Sequence edits in a minibinder designed against a bacterial 8-oxo-dGTP diphosphatase

The target was a bacterial 8-oxo-dGTP diphosphatase.

Target sequence: MKKIEVVAAIIFDDDKIYCARRANKGETALKWEFPGGKIEKGERPEAALVREIQEELNATISVDKYYMSVEHQYNSFFVTMHGYLCSLQEGPLKRNEHVEDKWLEISELNTLDWAEADKPIVESLIKSIQQ

Starting binder sequence: MKKEKFESAQIKSAAEQKRWFEGYKSGELPAGFTAEVRVSDKGRPYLAVKRDGEVVAALAKKKEAKELLAAQ

This is the structural model for those sequences.
């Protein structure tokens, strides 16, 4: 059983959040996600996030605050994902491998077909503005 | 709701990142820091900046990181 630990960036620009659609490969093909990736040996989570966003989106973010973690069992792997609130510092974002992207207000997040591991974060964010 | 601030240093600007790349090339890093060129799981180069056994910054500016890897 493959187990991975990843970090995910909830990137704000004003009151909109960056959403990216995965390439058509693997179990989560074409699903929407908060961008991120695996923690490399010895990396602090915020260092891993800054690196992943530079690699995948050609931009620089600041990692502002831990948000929440999700554990999920996919058919082919088990993932532990740590979501962080981030701000765009230097852009624009230019996606390398994602097939689509959108900037959405929190109220619009549930219009996308999110990967299962990302859904609890989406639900938490939507709930946060209903109070 | 309580907000927690990260305790790690973050390198937030192009100028700060450039200084780290130049410092690595010249061998002149700040006291207490080391750095090494790595290749990520996806095959992409980055400069891992280390303090106290941890990678506290991972700089993946594409042009700069590729130049360092090529100089290895």
């Amino acid at each position: 059983m493959k187990k991975i630990e990843v970090v995910a960036a909830i990137i704000f620009d004003d009151d909109k959040i960056y959403c990216a659609r995965r390439a058509n490969k693997g179990e989560t093909a074409l699903k929407w996600e908060f961008p991120g990736g695996k923690i490399e040996k010895g990396e602090r989570p915020e260092a891993a996030l800054v690196r992943e966003i530079q690699e995948e989106l050609n931009a620089t973010i600041s990692v502002d605050k831990y948000y929440m973690s999700v554990e999920h069992q996919y058919n082919s792997f088990f993932v532990t994902m740590h979501g962080y609130l981030c701000s765009l510092q230097e852009g624009p974002l230019k996606r390398n491998e994602h097939v689509e992207d959108k900037w959405l207000e929190i109220s619009e997040l549930n219009t996308l077909d999110w990967a299962e591991a990302d859904k609890p974060i989406v639900e938490s964010l939507i709930k946060s503005i209903q109070q | 709701m309580k907000k927690e601030k990260f305790e790690s240093a973050q390198i937030k600007s192009a100028a700060e990142q450039k200084r780290w790349f130049e410092g690595y090339k010249s061998g002149e890093l700040p006291a207490g820091f080391t750095a090494e060129v790595r290749v990520s799981d996806k095959g992409r180069p980055y400069l891992a900046v280390k303090r106290d056994g941890e990678v506290v910054a991972a700089l993946a500016k594409k042009k700069e990181a590729k130049e360092l890897l090529a100089a290895q």

All structures, and all judgements of whether binding rose, fell or held, were computed rather than measured.

1. The first trial combined binder edits K3E, E4K, V55A and L59I. V55, on the third strand, had paired its backbone with target G42 and R44 and packed against G42 and E43; L59 had grazed target Q54, and the others made no lasting contact. Predicted affinity was severely compromised, and no reliable complex emerged. Lost valine packing may have contributed.

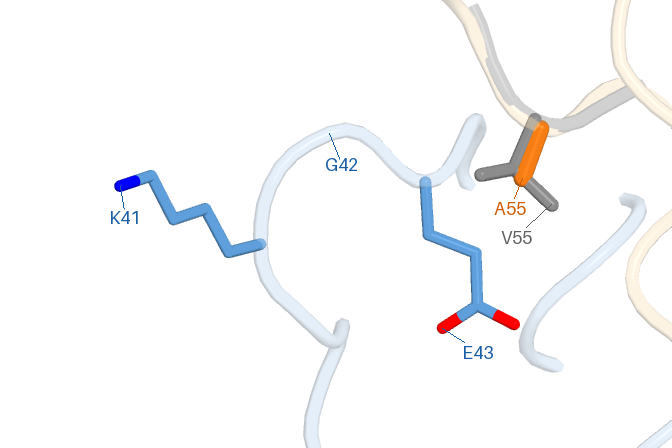
V55A beside target K41, G42 and E43, with the old side chain gray, the new orange and target residues blue. Here and below, any dashes link polar atoms that lie close in one sampled model; the text counts only contacts that most of the models share.

2. E4D, F6L, Y46F and A60G came next. Of these, only second-strand Y46, against target E40 and R51, and loop residue A60, backbone-bonded to target Q54, had engaged. The computed verdict was strongly detrimental. The binder could not be placed confidently, and no single edit could be blamed.

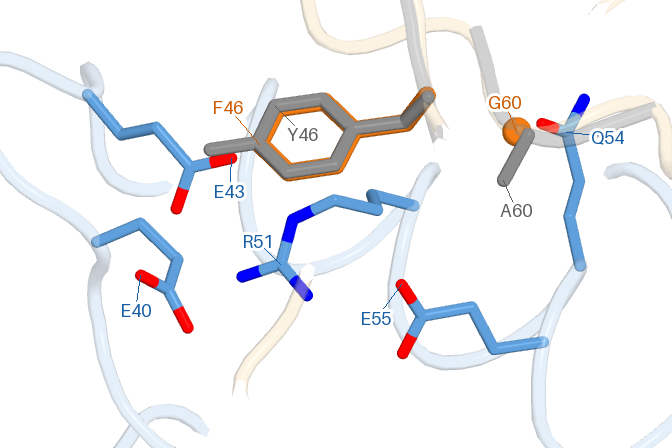
Y46F and A60G, overlaid on the earlier pose, with target E40, E43, R51, Q54 and E55.

3. Y46F alone removed the hydroxyl from the ring lying against target E40 and R51. It was predicted to make a poorer binder than the parent, with no dependable pose. Tyrosine's polar tip may suit these charged neighbours, although it had shown no hydrogen bond to them.

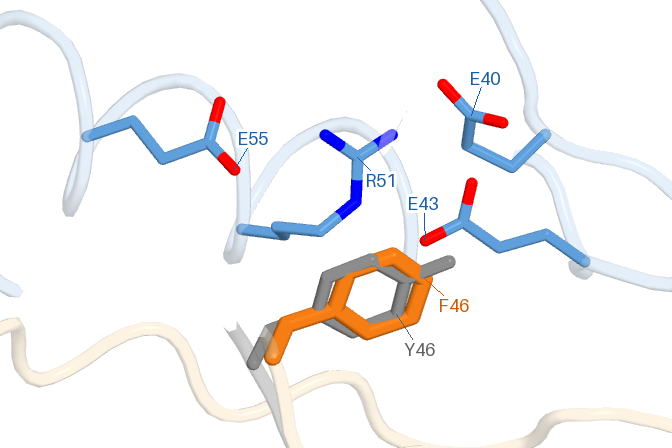
Y46F with target E40, E43, R51 and E55.

4. D41S changed a loop aspartate that had formed a salt bridge with target K38 and a backbone hydrogen bond to target E40. Predicted affinity improved, and the variant became the parent. Serine gave up the bridge but kept the backbone bond and added another hydrogen bond to E40. A neutral hydroxyl probably suited that glutamate better than a like charge did.

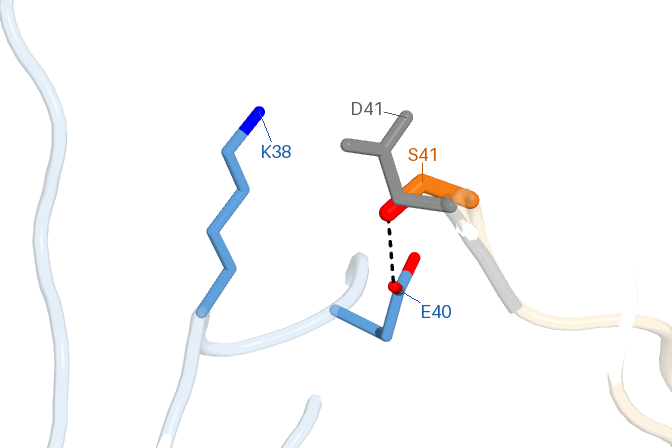
D41S with target K38 and E40.

5. F6Y, V49I, E54K and E64Y were combined. Only third-strand E54 had held the target, packing and salt-bridging with its R44. The modelled verdict was beneficial, and all four were carried forward. K54 kept the packing without the bridge. Binder K42 gained a salt bridge to target E97, and binder A58 and K61 engaged target Q54 and N58 respectively, while a few contacts, including binder Q17's bond to Q54, lapsed. Added positive charge may have suited this glutamate-rich surface, but no edit was isolated.

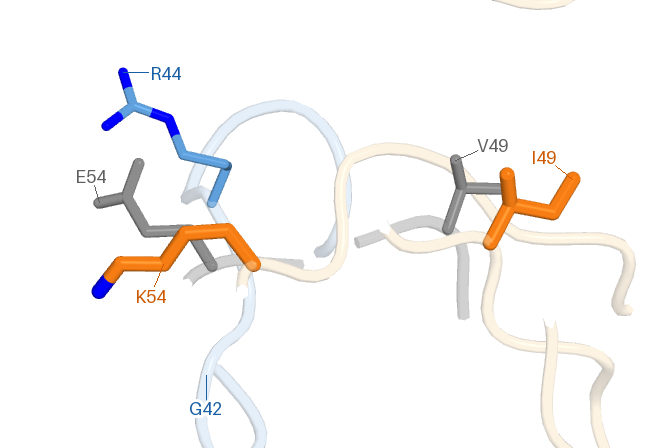
E54K and V49I with target G42 and R44.

6. I11F enlarged a first-helix residue that had only brushed target T60. It was predicted to weaken binding relative to the parent. The ring made no closer contact, and binder Q10 and R44 lost hydrogen bonds to target V63 and E55, though binder K61 gained a salt bridge to target E90. The bulk perhaps shifted the helix.

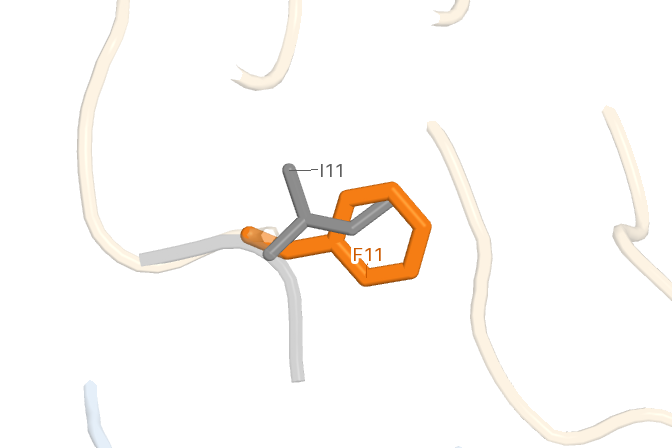
I11F, with no target residue near enough to draw.

7. A57R replaced a third-strand alanine that had grazed target A47. Predicted affinity fell sharply. Arginine still only grazed A47; some packing appeared elsewhere, but binder A58 lost its backbone bond to target Q54. A long, charged side chain may have unsettled the strand's fit.

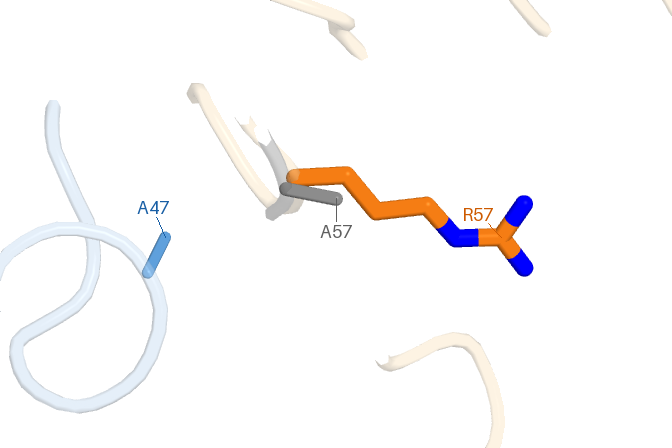
A57R with target A47.

8. V55G and A58H altered the valine paired with target G42 and R44 and the alanine that packed on target R51 and bonded to Q54. The computed verdict was heavily unfavorable, with no credible pose. Glycine could have loosened the strand, or histidine crowded R51.

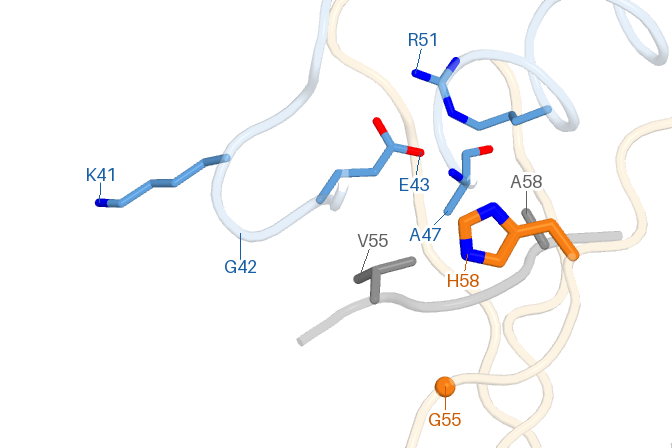
A58H and V55G with target K41, G42, E43, A47 and R51.

9. E7D, V55I, A58V and A60P were tried together. First-helix E7 had skimmed target R44 and E46, V55 had paired with the target backbone, and A58 and A60 had both bonded to target Q54. The variant was predicted to bind far more poorly than the parent and found no reliable placement. Proline lacks an amide hydrogen and restricts the backbone, which may have compounded the added bulk.

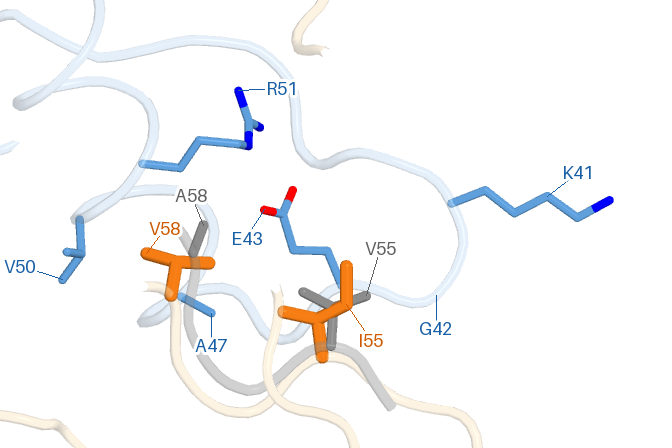
V55I and A58V with target K41, G42, E43, A47, V50 and R51.

10. S8T and K61R were both conservative. First-helix S8 had no stable contact in this parent, whereas loop residue K61 had packed on target Q54, N58 and A59 and hydrogen-bonded to T60. Predicted affinity was compromised. Arginine kept those contacts and added a salt bridge to target E90, while threonine brushed target E46, so the contacts did not explain the decline.

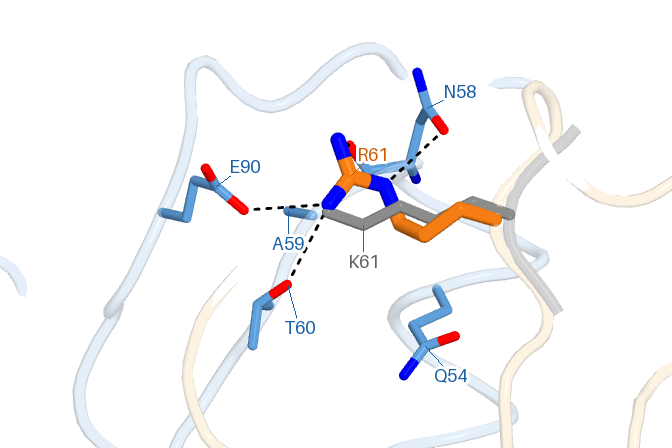
K61R with target Q54, N58, A59, T60 and E90.

11. E4H, S8A, Y46H and V55S changed two unengaged residues, the ring on target R51 and the strand-pairing valine. The modelled verdict was detrimental. H46 still met R51, and S55 kept the backbone pairing and contact with target E43 but no longer packed on G42. Valine's branched side chain may have filled that spot better.

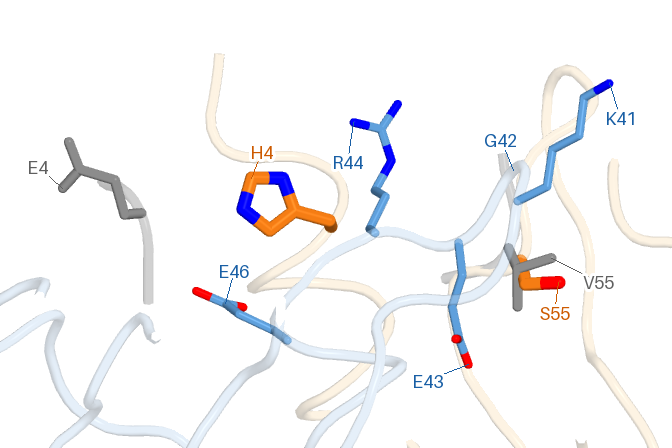
V55S and E4H with target K41, G42, E43, R44 and E46.

12. E4R reversed a charge in the N-terminal loop, which had no lasting target contact at that position. Binding was predicted to stay about the same, and the parent was retained. Arginine also found no partner, which probably explained the indifference, although binder S8 now packed on target E46.

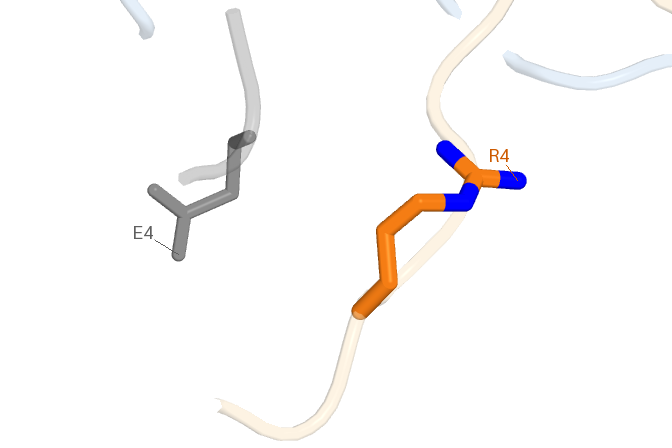
E4R, with the old binder overlaid on the new pose and no target residue near enough to draw.

13. Q10I, Q17F, K54E and K61S were combined. Q10 had hydrogen-bonded to the backbone of target V63, second-helix Q17 and K61 had bonded to target T60, and K54 had packed on target R44. Predicted affinity dropped steeply. E54 restored the bridge to R44, but I10 and F17 made no lasting contact and S61 merely grazed target E55. Binder A58 and K62 also lost backbone bonds, suggesting that the hold on target Q54 to T60 had loosened.

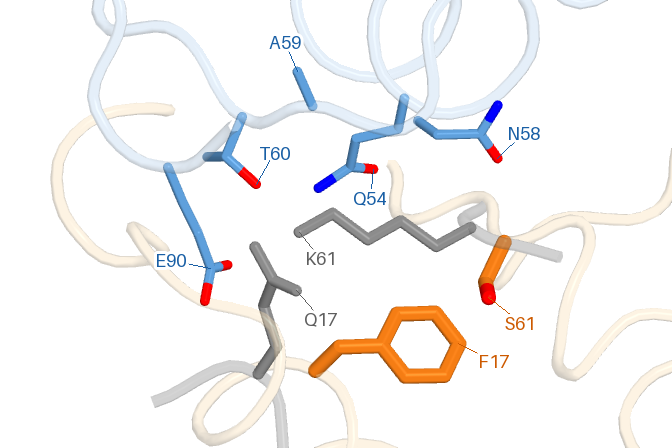
K61S and Q17F with target Q54, N58, A59, T60 and E90.

14. Q10V, Q17F, S41A and K61S replaced residues that had hydrogen-bonded to target V63, T60, E40 and T60, respectively. The computed verdict was strongly detrimental, and the pose was uncertain. Stripping polar groups from several sites at once was a plausible cause.

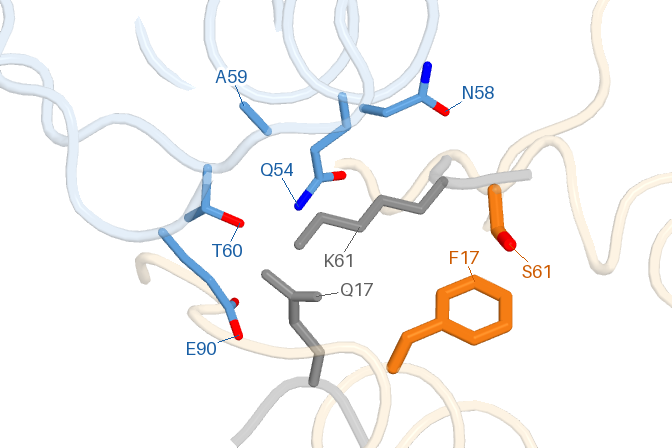
K61S and Q17F with target Q54, N58, A59, T60 and E90.

15. E4D and V55I shortened an unengaged glutamate and enlarged the valine against target G42 and E43. The pair was predicted to leave a weaker binder than the parent. I55 preserved the pairing and packing, and D4 brushed target R44. The contacts offered no clear cause, though the site may fit valine closely.

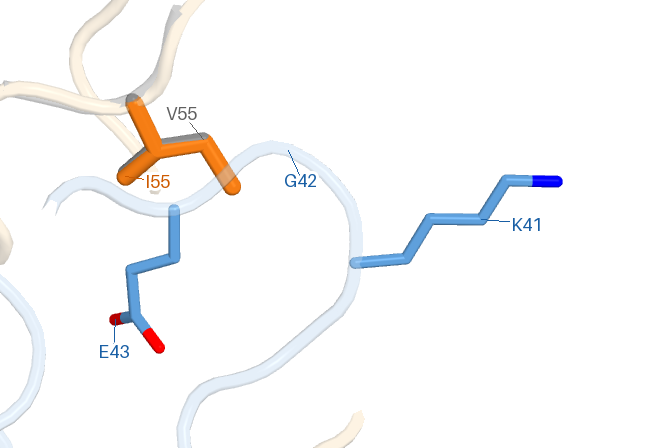
V55I with target K41, G42 and E43.

16. R19K exchanged basic residues at a second-helix position with no persistent target contact. Predicted affinity was essentially unaltered, and the edit was not kept. Lysine likewise stayed clear of the target. Binder R44 lost its bonds to target E55 and E97, suggesting that they were dispensable.

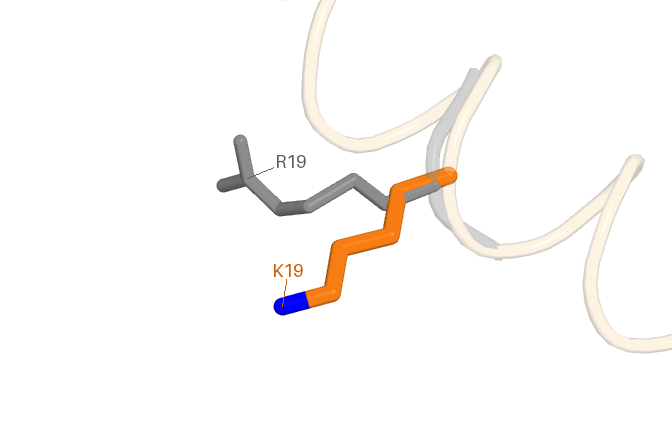
R19K, with no target residue near enough to draw.

17. Q10W, S13K, A14H and Q17A spanned the first two helices. Q10 and Q17 had bonded to target V63 and T60, S13 had grazed target E90, and A14's backbone had bonded to it. The modelled verdict was severely detrimental. W10 and H14 both packed on and hydrogen-bonded to E90, and K13 lay against T60, but A17 lost contact. The new contacts apparently did not repay those lost or the added bulk.

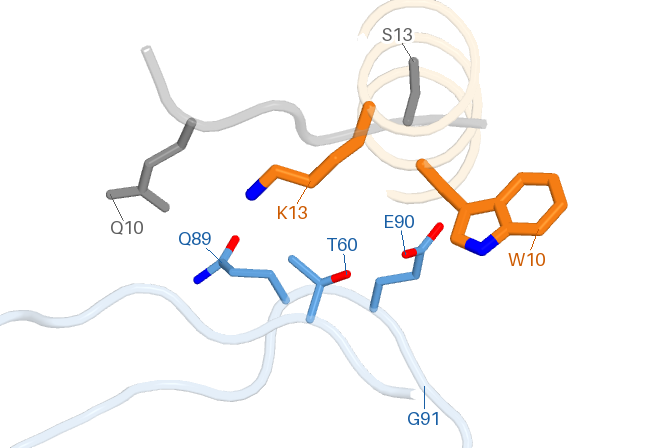
Q10W and S13K with target T60, Q89, E90 and G91, the old binder overlaid on the new pose.

18. Q10I and F33Y changed the glutamine bonded to the backbone of target V63 and a loop residue with no regular target contact. The variant was predicted to bind far better and became the parent. Neither new side chain held the target, and K54 largely withdrew from target R44. However, binder K3 and E4 now packed on target D64 and K65, and E4 paired its backbone with D64. The gain seemed indirect, through a repositioned N-terminus, and could not be assigned to either edit.

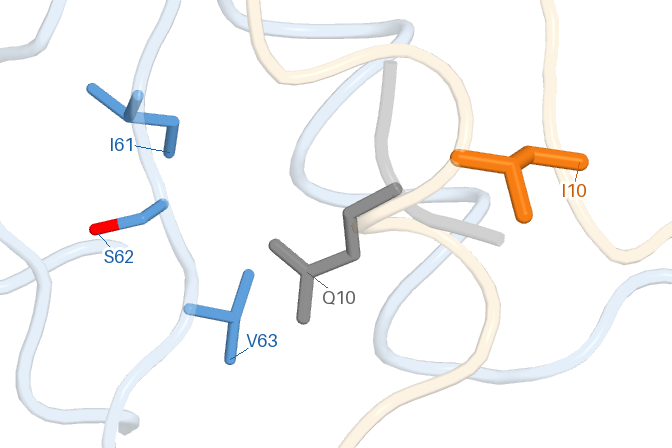
Q10I with target I61, S62 and V63.

19. Q17F, R19K, K54E and K61S followed. Q17 had bonded to target T60, R19 had been unengaged, K54 had skimmed target G42 and R44, and K61 had held target Q54 and N58 to T60. Predicted affinity was greatly compromised. E54 packed on R44, but F17 and S61 lost the target, and the N-terminal contacts with target D64 and K65 disappeared. As in trials 13 and 14, losing Q17 and K61 together was a likely contributor.

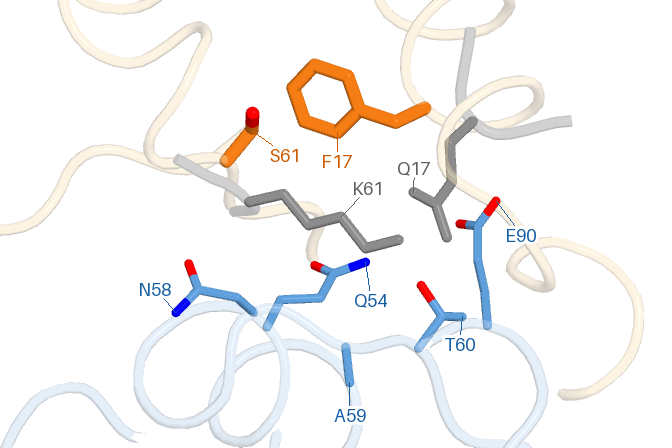
K61S and Q17F with target Q54, N58, A59, T60 and E90.

The best design came from trial 18 and carried F6Y, Q10I, F33Y, D41S, V49I, E54K and E64Y. It had a confidently modelled interface and was predicted to bind far better than the starting design.

Final binder sequence: MKKEKYESAIIKSAAEQKRWFEGYKSGELPAGYTAEVRVSSKGRPYLAIKRDGKVVAALAKKKYAKELLAAQ

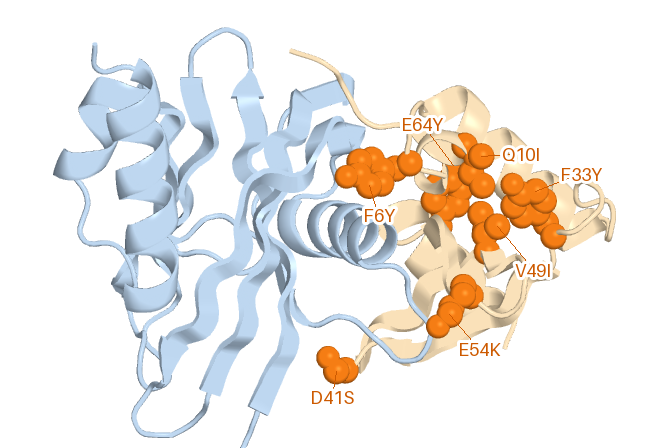
The final complex, with the target pale blue, the binder pale orange and side chains that differ from the start as orange spheres.

The predictions favored a binder that matched the target's exposed backbone with its own. Binder V55 paired with target G42 and R44, while A58, A60, K61 and K62 made backbone bonds to target Q54 or N58. Valine at 55 and alanines at 57, 58 and 60 were preferred, and a long lysine at 61 and glutamine at 17 supplied hydrogen bonds to target T60. Of these, only position 57 was tested alone.

Facing the target's glutamates, the predictions favored neutral serine at binder position 41, beside target E40, and retained K42 against target E52, E56 and E97. Tyrosine was preferred at 46, against target R51. The binder's N-terminus, including Y6, lay along target V63 to Y66 in the design that contained I10 and Y33.

The predictions disfavored extra bulk at binder positions 11 and 57, removal of the Y46 hydroxyl, and combinations that replaced V55, Q17 or K61. An added salt bridge was no guarantee of better predicted binding, and the largest gain came with new contacts away from the edited side chains.